Researcher: A lone proline sits in a loop beside threonine-rich strands at this site on the LPS-assembly lipoprotein from Hyphomicrobiales. The binder is a nanobody, and numbering is sequential along each chain.

Target: MSLPERGRLFRAFPRREFLVVAAALLLGGCTVRPLYMAEPTSPGGAPTGMAATLSSISVKPVTTRMAQEVRNQLVFLLNRGGAEPAQPAYYMTLVVSEAVQATATTQISNVANVPTADTLTLTGTYTLIDAKTNKPVLTGKRTVMSSFDVPQQEYAAIRAQANAQSRAARELAQFLQLAVAQDLAHHATK

Starting nanobody: QVQLQESGGGLVQAGGSLRLSCTTSGLDLDDYLLSWFRQAPGEEREFVGAIFPAGDVTDYADSVKGRFTISRDNAKNTFYLQMNSLKTEDTAVYYCAANDLSRGGSADDPDYWGQGTQVTVSS

In silico complex, binder last:
Amino acid sequence: MSLPERGRLFRAFPRREFLVVAAALLLGGCTVRPLYMAEPTSPGGAPTGMAATLSSISVKPVTTRMAQEVRNQLVFLLNRGGAEPAQPAYYMTLVVSEAVQATATTQISNVANVPTADTLTLTGTYTLIDAKTNKPVLTGKRTVMSSFDVPQQEYAAIRAQANAQSRAARELAQFLQLAVAQDLAHHATK
Amino acid sequence: QVQLQESGGGLVQAGGSLRLSCTTSGLDLDDYLLSWFRQAPGEEREFVGAIFPAGDVTDYADSVKGRFTISRDNAKNTFYLQMNSLKTEDTAVYYCAANDLSRGGSADDPDYWGQGTQVTVSS
């Protein structure tokens, strides 16, 4: 008379515990991430947390070439390269100002100095408006500075300034995106 | 010391026009978000509009867009609210305000306020 062996009990138990451990490992994860880096998305690819809030911002049209360059970079950063929101939670009014100042000169005569380096200052000012209430909720200003050499050849000087402008516009857009994210985080905890 | 002083408030018939002035001292208008707010009795203070320092870019609440215009005159240290096609719903105390843009912060909590001027629109 042979005794039946219950091999199913031993096999079922290890398989069930293995599946539970594997599921737990898949659910465990680091939740710490920088505010401005790519964030985890929910199933289906939708952004969550601060990325969702930033992508809900619609930047209003601007009128100058420098402002348009800053706006284009800022919209790209806010939407993580995606489309602008169809139904924004916030509108942003953006104003950009530019100043160029000589920061080094060489004396060439008793009455004349010529620039050898210039500093470009680019200032961006924003206001966020709640789209439902039309109340301003946040405002701020960020400034970037970029120094560049002033070549004696006029064409080279024009190109040096244009390059400084493009770099300053990109940097300003990054600072504005960070400022908006920080201000929204503080506003949410009020 | 930064100070803001409204003037030009009063009584006006519906459909009429009124111009408010905000005279400032102790600030450079180019460094401030300059704004107008209003508060009707028993209601919260609401944003009316703002003018930005560079390029005179303006923004308005939807309730006043197309009827109200903000402008400034840096030589006079003054900014303005031109109110046209006034409605009885526009009756409120109007405040001018300024935000120091170097500090950052909420646009619904300006750094400096005027004392307010009453605007009353009769039917």
């Amino acid at each position: 008379m042979s005794l039946p062996e219950r091999g199913r009990l031993f096999r079922a138990f290890p398989r069930r515990e293995f599946l539970v451990v594997a599921a737990a490992l898949l659910l465990g994860g680091c939740t710490v991430r920088p505010l401005y880096m790519a964030e985890p998305t929910s199933p289906g690819g939708a952004p969550t947390g601060m990325a969702a809030t930033l992508s809900s911002i619609s930047v209003k049209p601007v009128t100058t070439r420098m402002a348009q360059e800053v706006r284009n970079q800022l919209v790209f950063l806010l939407n993580r390269g995606g489309a602008e929101p169809a139904q924004p939670a916030y509108y942003m009014t953006l104003v950009v100002s530019e100043a160029v100042q000589a920061t080094a000169t060489t004396q060439i005569s008793n009455v004349a100095n010529v620039p050898t380096a210039d500093t470009l200052t680019l200032t961006g000012t924003y206001t966020l408006i709640d789209a439902k209430t039309n109340k301003p909720v946040l405002t701020g200003k960020r400034t970037v500075m970029s120094s560049f050499d002033v070549p004696q050849q006029e064409y080279a000087a024009i190109r040096a300034q244009a390059n400084a402008q493009s770099r300053a516009a990109r940097e300003l857009a990054q600072f504005l995106q960070l400022a908006v994210a920080q201000d929204l985080a503080h506003h949410a905890t009020k | 010391q930064v100070q803001l002083q409204e003037s030009g408030g009063g009584l006006v018939q519906a459909g009429g026009s009124l111009r408010l002035s905000c005279t400032t001292s102790g600030l450079d208008l180019d460094d401030y978000l300059l704004s107008w707010f209003r508060q009707a009795p028993g209601e919260e203070r609401e944003f009316v509009g703002a003018i930005f320092p560079a390029g005179d870019v303006t923004d308005y609440a939807d309730s006043v867009k197309g009827r109200f215009t903000i402008s400034r005159d840096n030589a006079k240290n003054t900014f303005y609210l031109q109110m046209n096609s006034l409605k009885t719903e526009d009756t409120a105390v109007y405040y001018c305000a300024a935000n120091d843009l170097s500090r950052g912060g909420s646009a619904d909590d300006p750094d400096y306020w005027g004392q307010g001027t009453q605007v009353t629109v009769s039917s």

Modeller: All structures and binding outcomes here are computed, with nothing measured at the bench.

Researcher: What does F52I, in the binder's CDR2, do?

Modeller: Predicted binding is greatly improved, making this candidate the incumbent. The starting design has no reliable placement, whereas I52 rests against target T93, V95 and T125. A compact, branched hydrocarbon may fit these short strand side chains better than an aromatic ring.

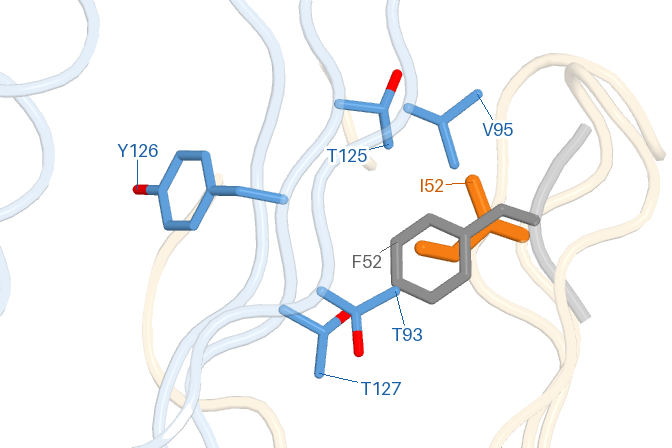
F52I near target T93, V95 and T125, with the old side chain gray, the new orange and the target blue. Dashes in these pictures mark polar contacts in a single prediction; a bond that most other predictions lack is treated as absent in the text.

Researcher: And A107S, in CDR3?

Modeller: It is predicted to be severely damaging. A107 nestles against target P136, V137, L138 and T139, with a backbone hydrogen bond to V137. Serine leaves no credible pose, perhaps because burying its hydroxyl is costly. Alanine stays.

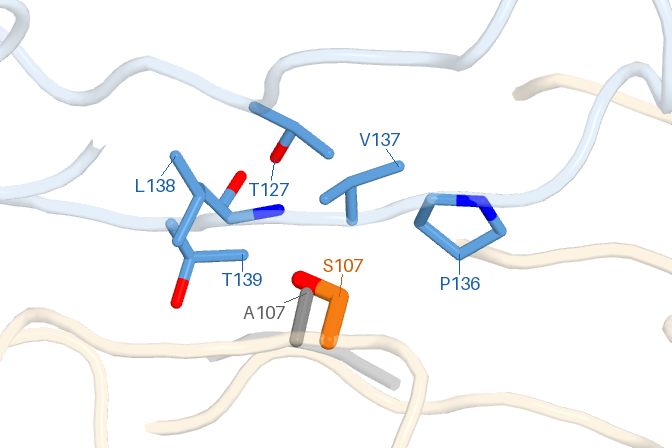
A107S beside target P136, V137, L138 and T139.

Researcher: What about L33S/G104N, spanning CDR1 and CDR3?

Modeller: The predicted effect is strongly negative. In the incumbent, L33 leans on target T139, and G104 grazes target T139, G140 and D183. This candidate cannot be placed confidently. Lost hydrophobic packing or added bulk could be responsible, but the pair does not separate them.

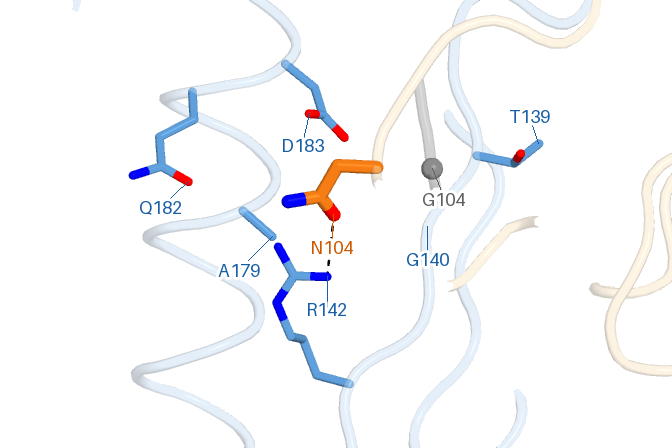
G104N near target T139, G140 and D183.

Researcher: How does A54I/D59S fare in CDR2?

Modeller: Predicted binding is improved, and both substitutions join the incumbent. I54 packs against target V95, which alanine only brushes. D59 gives up a salt bridge to target K60, a hydrogen bond to T93 and contact with I129, while S59 hydrogen-bonds to the target's N134 backbone.

Elsewhere, binder L33 and A50 gain target P136, and binder F47 gains N134. Binder I52 and V57 lose target V95, and I52 also loses T125. The interface appears to shift toward the proline's loop, though neither substitution can take sole credit.

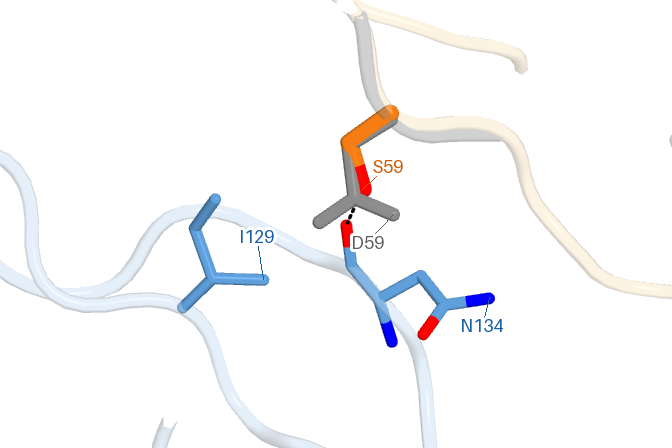
D59S near target I129 and N134, with the old binder laid onto the new pose.

Researcher: What follows from G105R in CDR3?

Modeller: Predicted binding is reduced. G105 makes a backbone hydrogen bond with target T139. Arginine loses it and only skims target V137, L138, T139 and D183, while binder D108 loses its hydrogen bond to target H187. The long side chain may displace the loop.

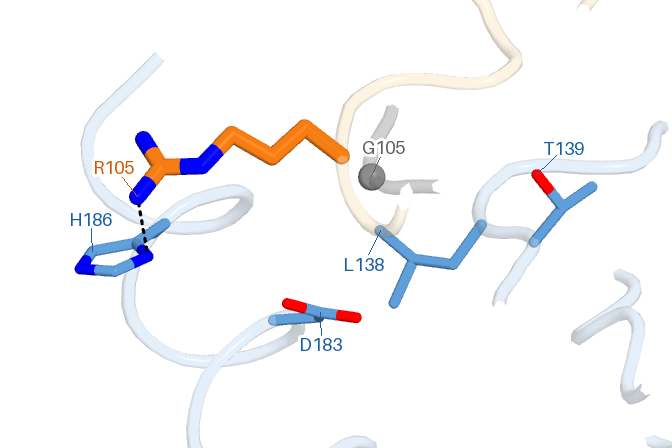
G105R beside target L138, T139 and D183.

Researcher: And S59G, back in CDR2?

Modeller: It is predicted to destabilize the complex greatly, leaving no dependable pose. Glycine removes the side chain of the residue bonded to the target's N134 backbone and adds flexibility. Either could matter.

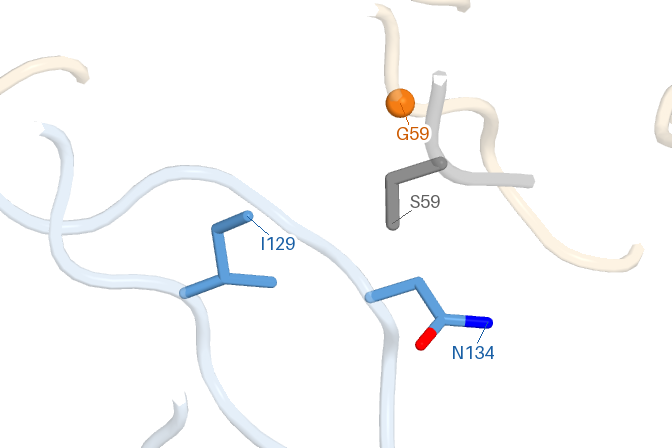
S59G near target I129 and N134.

Researcher: What does G104A do in CDR3?

Modeller: Predicted binding is sharply reduced. Glycine lightly touches target T139 and G140, and alanine is similarly close to T139 and D183. These contacts do not explain the drop, though the loop may need a conformation that glycine adopts more easily.

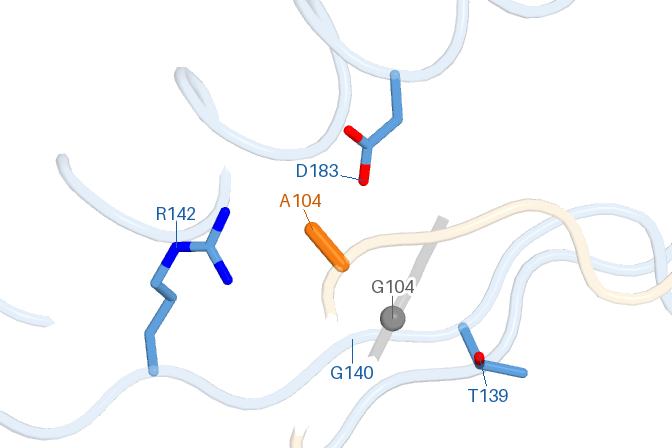
G104A beside target T139, G140 and D183.

Researcher: And next door, G105V?

Modeller: The predicted effect is strongly negative. Valine keeps the backbone bond to target T139, so that bond alone is insufficient. Binder F47 loses target N134, A107 loses target L138, and D108 trades its bond to target H187 for a salt bridge with K135. As with arginine, added bulk seems to disturb the neighbors.

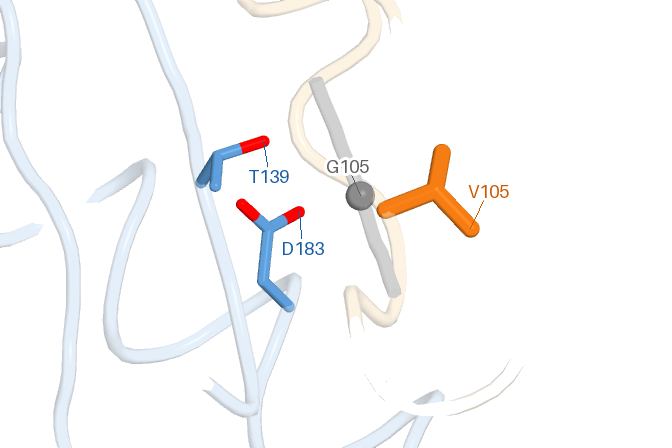
G105V near target T139 and D183.

Researcher: How about G55Q/D108F, in CDR2 and CDR3?

Modeller: This pair is predicted to be very damaging. G55 just reaches target V95, while D108 lies against target H187 and hydrogen-bonds to it. The candidate has no trustworthy pose. Phenylalanine's side chain cannot supply that bond, but glutamine may also contribute.

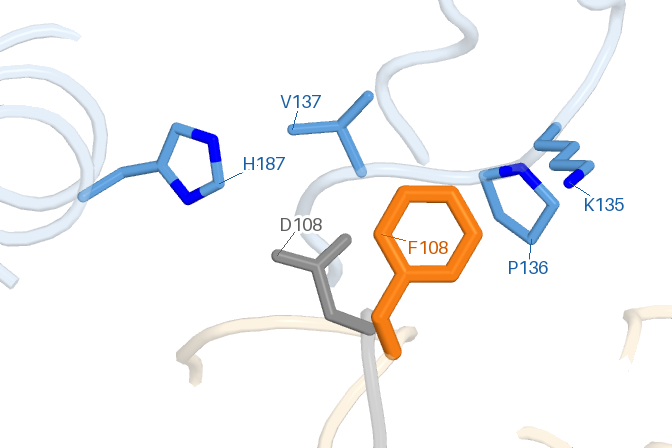
D108F near target K135, V137 and H187.

Researcher: What happens with I54Y in CDR2?

Modeller: It is predicted to destabilize the complex substantially. Both residues pack against target V95, and binder F47 loses target N134. That small contact change hardly explains the outcome, although the larger ring may fit less well.

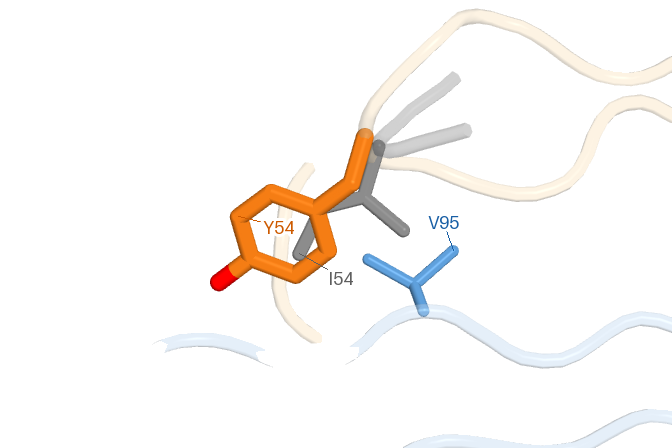
I54Y beside target V95.

Researcher: And G55H/G105L, across CDR2 and CDR3?

Modeller: Predicted binding is greatly reduced. H55 meets target T93, L94, V95 and Y126, hydrogen-bonding to T93 and the T125 backbone, and binder S106 gains a bond to the target's V137 backbone. However, L105 loses the backbone bond to target T139, and binder F47 loses N134. Extra contacts need not mean a better design. Replacing G105 is a plausible cause, given the single substitutions there, but leucine is not isolated.

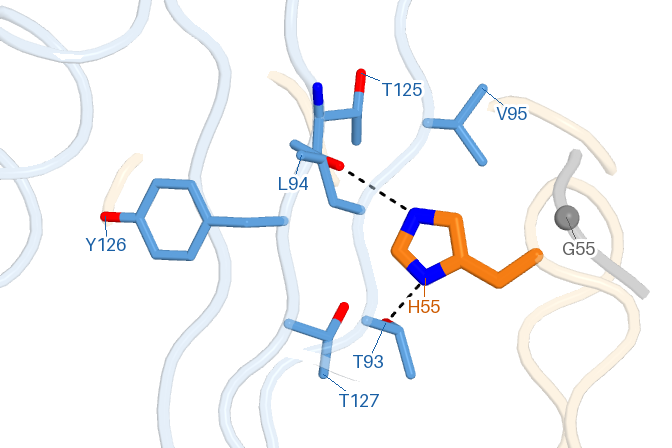
G55H among target T93, V95, T125 and Y126.

Researcher: What does L33F do in CDR1?

Modeller: It is predicted to be advantageous and enters the incumbent. Like leucine, F33 covers target P136 and T139, and aromatic faces often pack well against proline. Binder I52 and I54 gain target T125, and L101 gains target G140. In exchange, binder F47, A50 and I52 lose target N134, P136 and T127, respectively. The ring may seat the binder better on the strands.

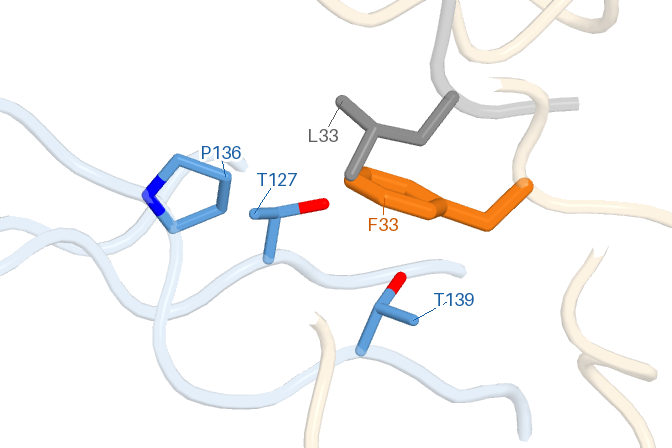
L33F beside target T127, P136 and T139.

Researcher: How does L101S/S102I fare in CDR3?

Modeller: The predicted effect is large and negative. L101 spans target T125, T139, G140 and K141, pairing backbones with K141, while S102 merely grazes target K141 and R142. No convincing pose remains. Losing leucine's broad packing is a likely reason, though isoleucine could also interfere.

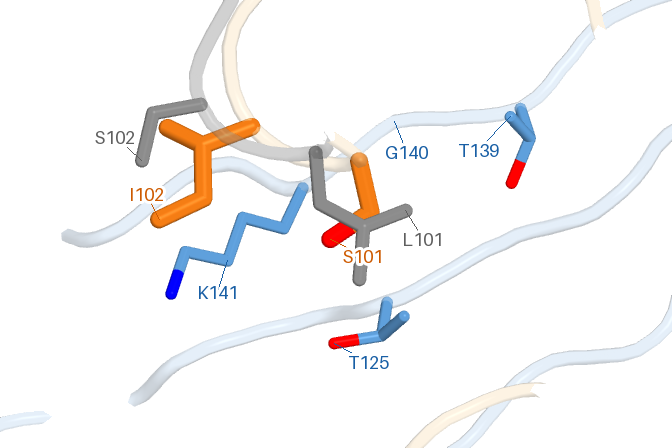
L101S/S102I laid onto the earlier design's pose, near target T125, T139, G140 and K141.

Researcher: And F33I, in CDR1?

Modeller: It is predicted to be highly damaging. Isoleucine keeps target P136 but loses T139. Binder F37, F47 and A50 gain contacts along the target's N134 to P136 loop, but D31 loses its salt bridge to target K141, I52 loses target T125, and L101 loses target G140. Reaching both proline and threonine, as leucine and phenylalanine do, seems important.

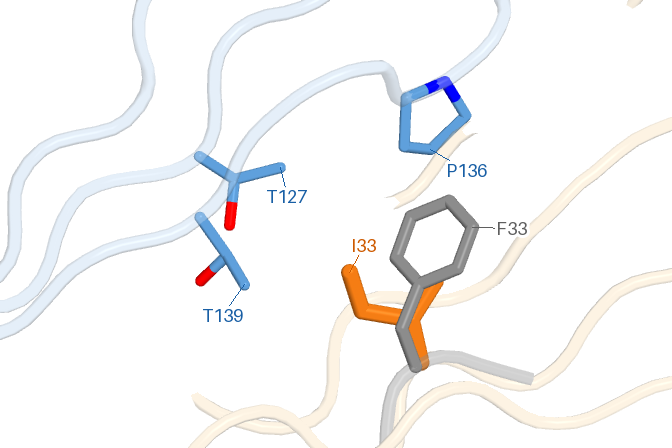
F33I near target P136 and T139, with the old binder laid onto the new pose.

Researcher: What about I54Y/G105Y, in CDR2 and CDR3?

Modeller: Predicted binding is drastically reduced. In the incumbent, I54 rests on target T125 and G105 bonds to the target's T139 backbone. With two tyrosines, placement becomes uncertain. Crowding at either position would fit the earlier candidates.

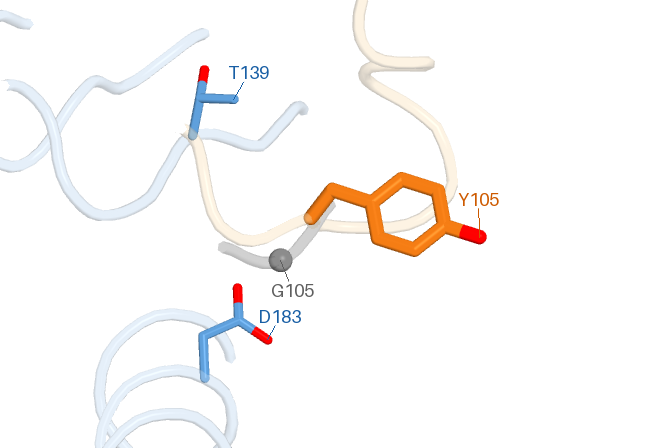
G105Y near target T139 and D183.

Researcher: Which design is best overall?

Modeller: The incumbent carrying L33F/F52I/A54I/D59S, which has a confident modelled interface and greatly improved predicted binding over the start.

Its sequence: QVQLQESGGGLVQAGGSLRLSCTTSGLDLDDYFLSWFRQAPGEEREFVGAIIPIGDVTSYADSVKGRFTISRDNAKNTFYLQMNSLKTEDTAVYYCAANDLSRGGSADDPDYWGQGTQVTVSS

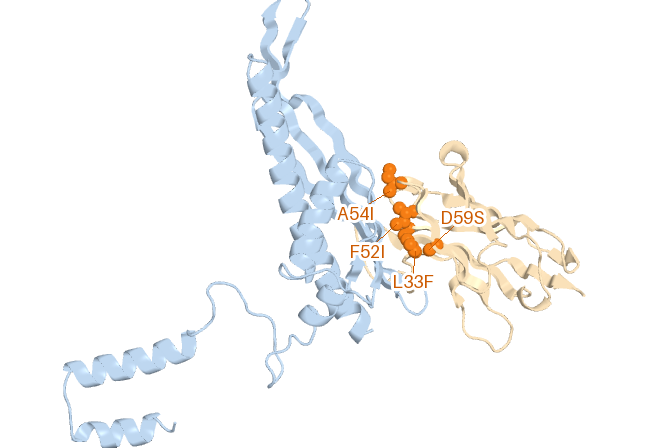
The final complex, with the target pale blue, the binder pale orange and side chains that differ from the start as orange spheres.

Researcher: What does this target want from a binder?

Modeller: The predictions favor a CDR3 that pairs with the target's strand backbone, through binder L101 to K141, G105 to T139 and A107 to V137. They prefer leucine's broad packing at 101, glycines at 104 and 105, and a small nonpolar side chain at 107.

Around that, they favor an aromatic F33 across target P136 and T139, and branched aliphatic I52 and I54 on target T125. Binder F47 and V57 add packing on target P136 and T93, while binder D31 forms a salt bridge with K141 and S106 hydrogen-bonds to target H187. Serine is preferred over glycine at binder position 59, although it is not among the final contacts.

The predictions argue against phenylalanine at 52, tyrosine at 54, isoleucine at 33, a hydroxyl at 107, and added side chains at 104 or 105.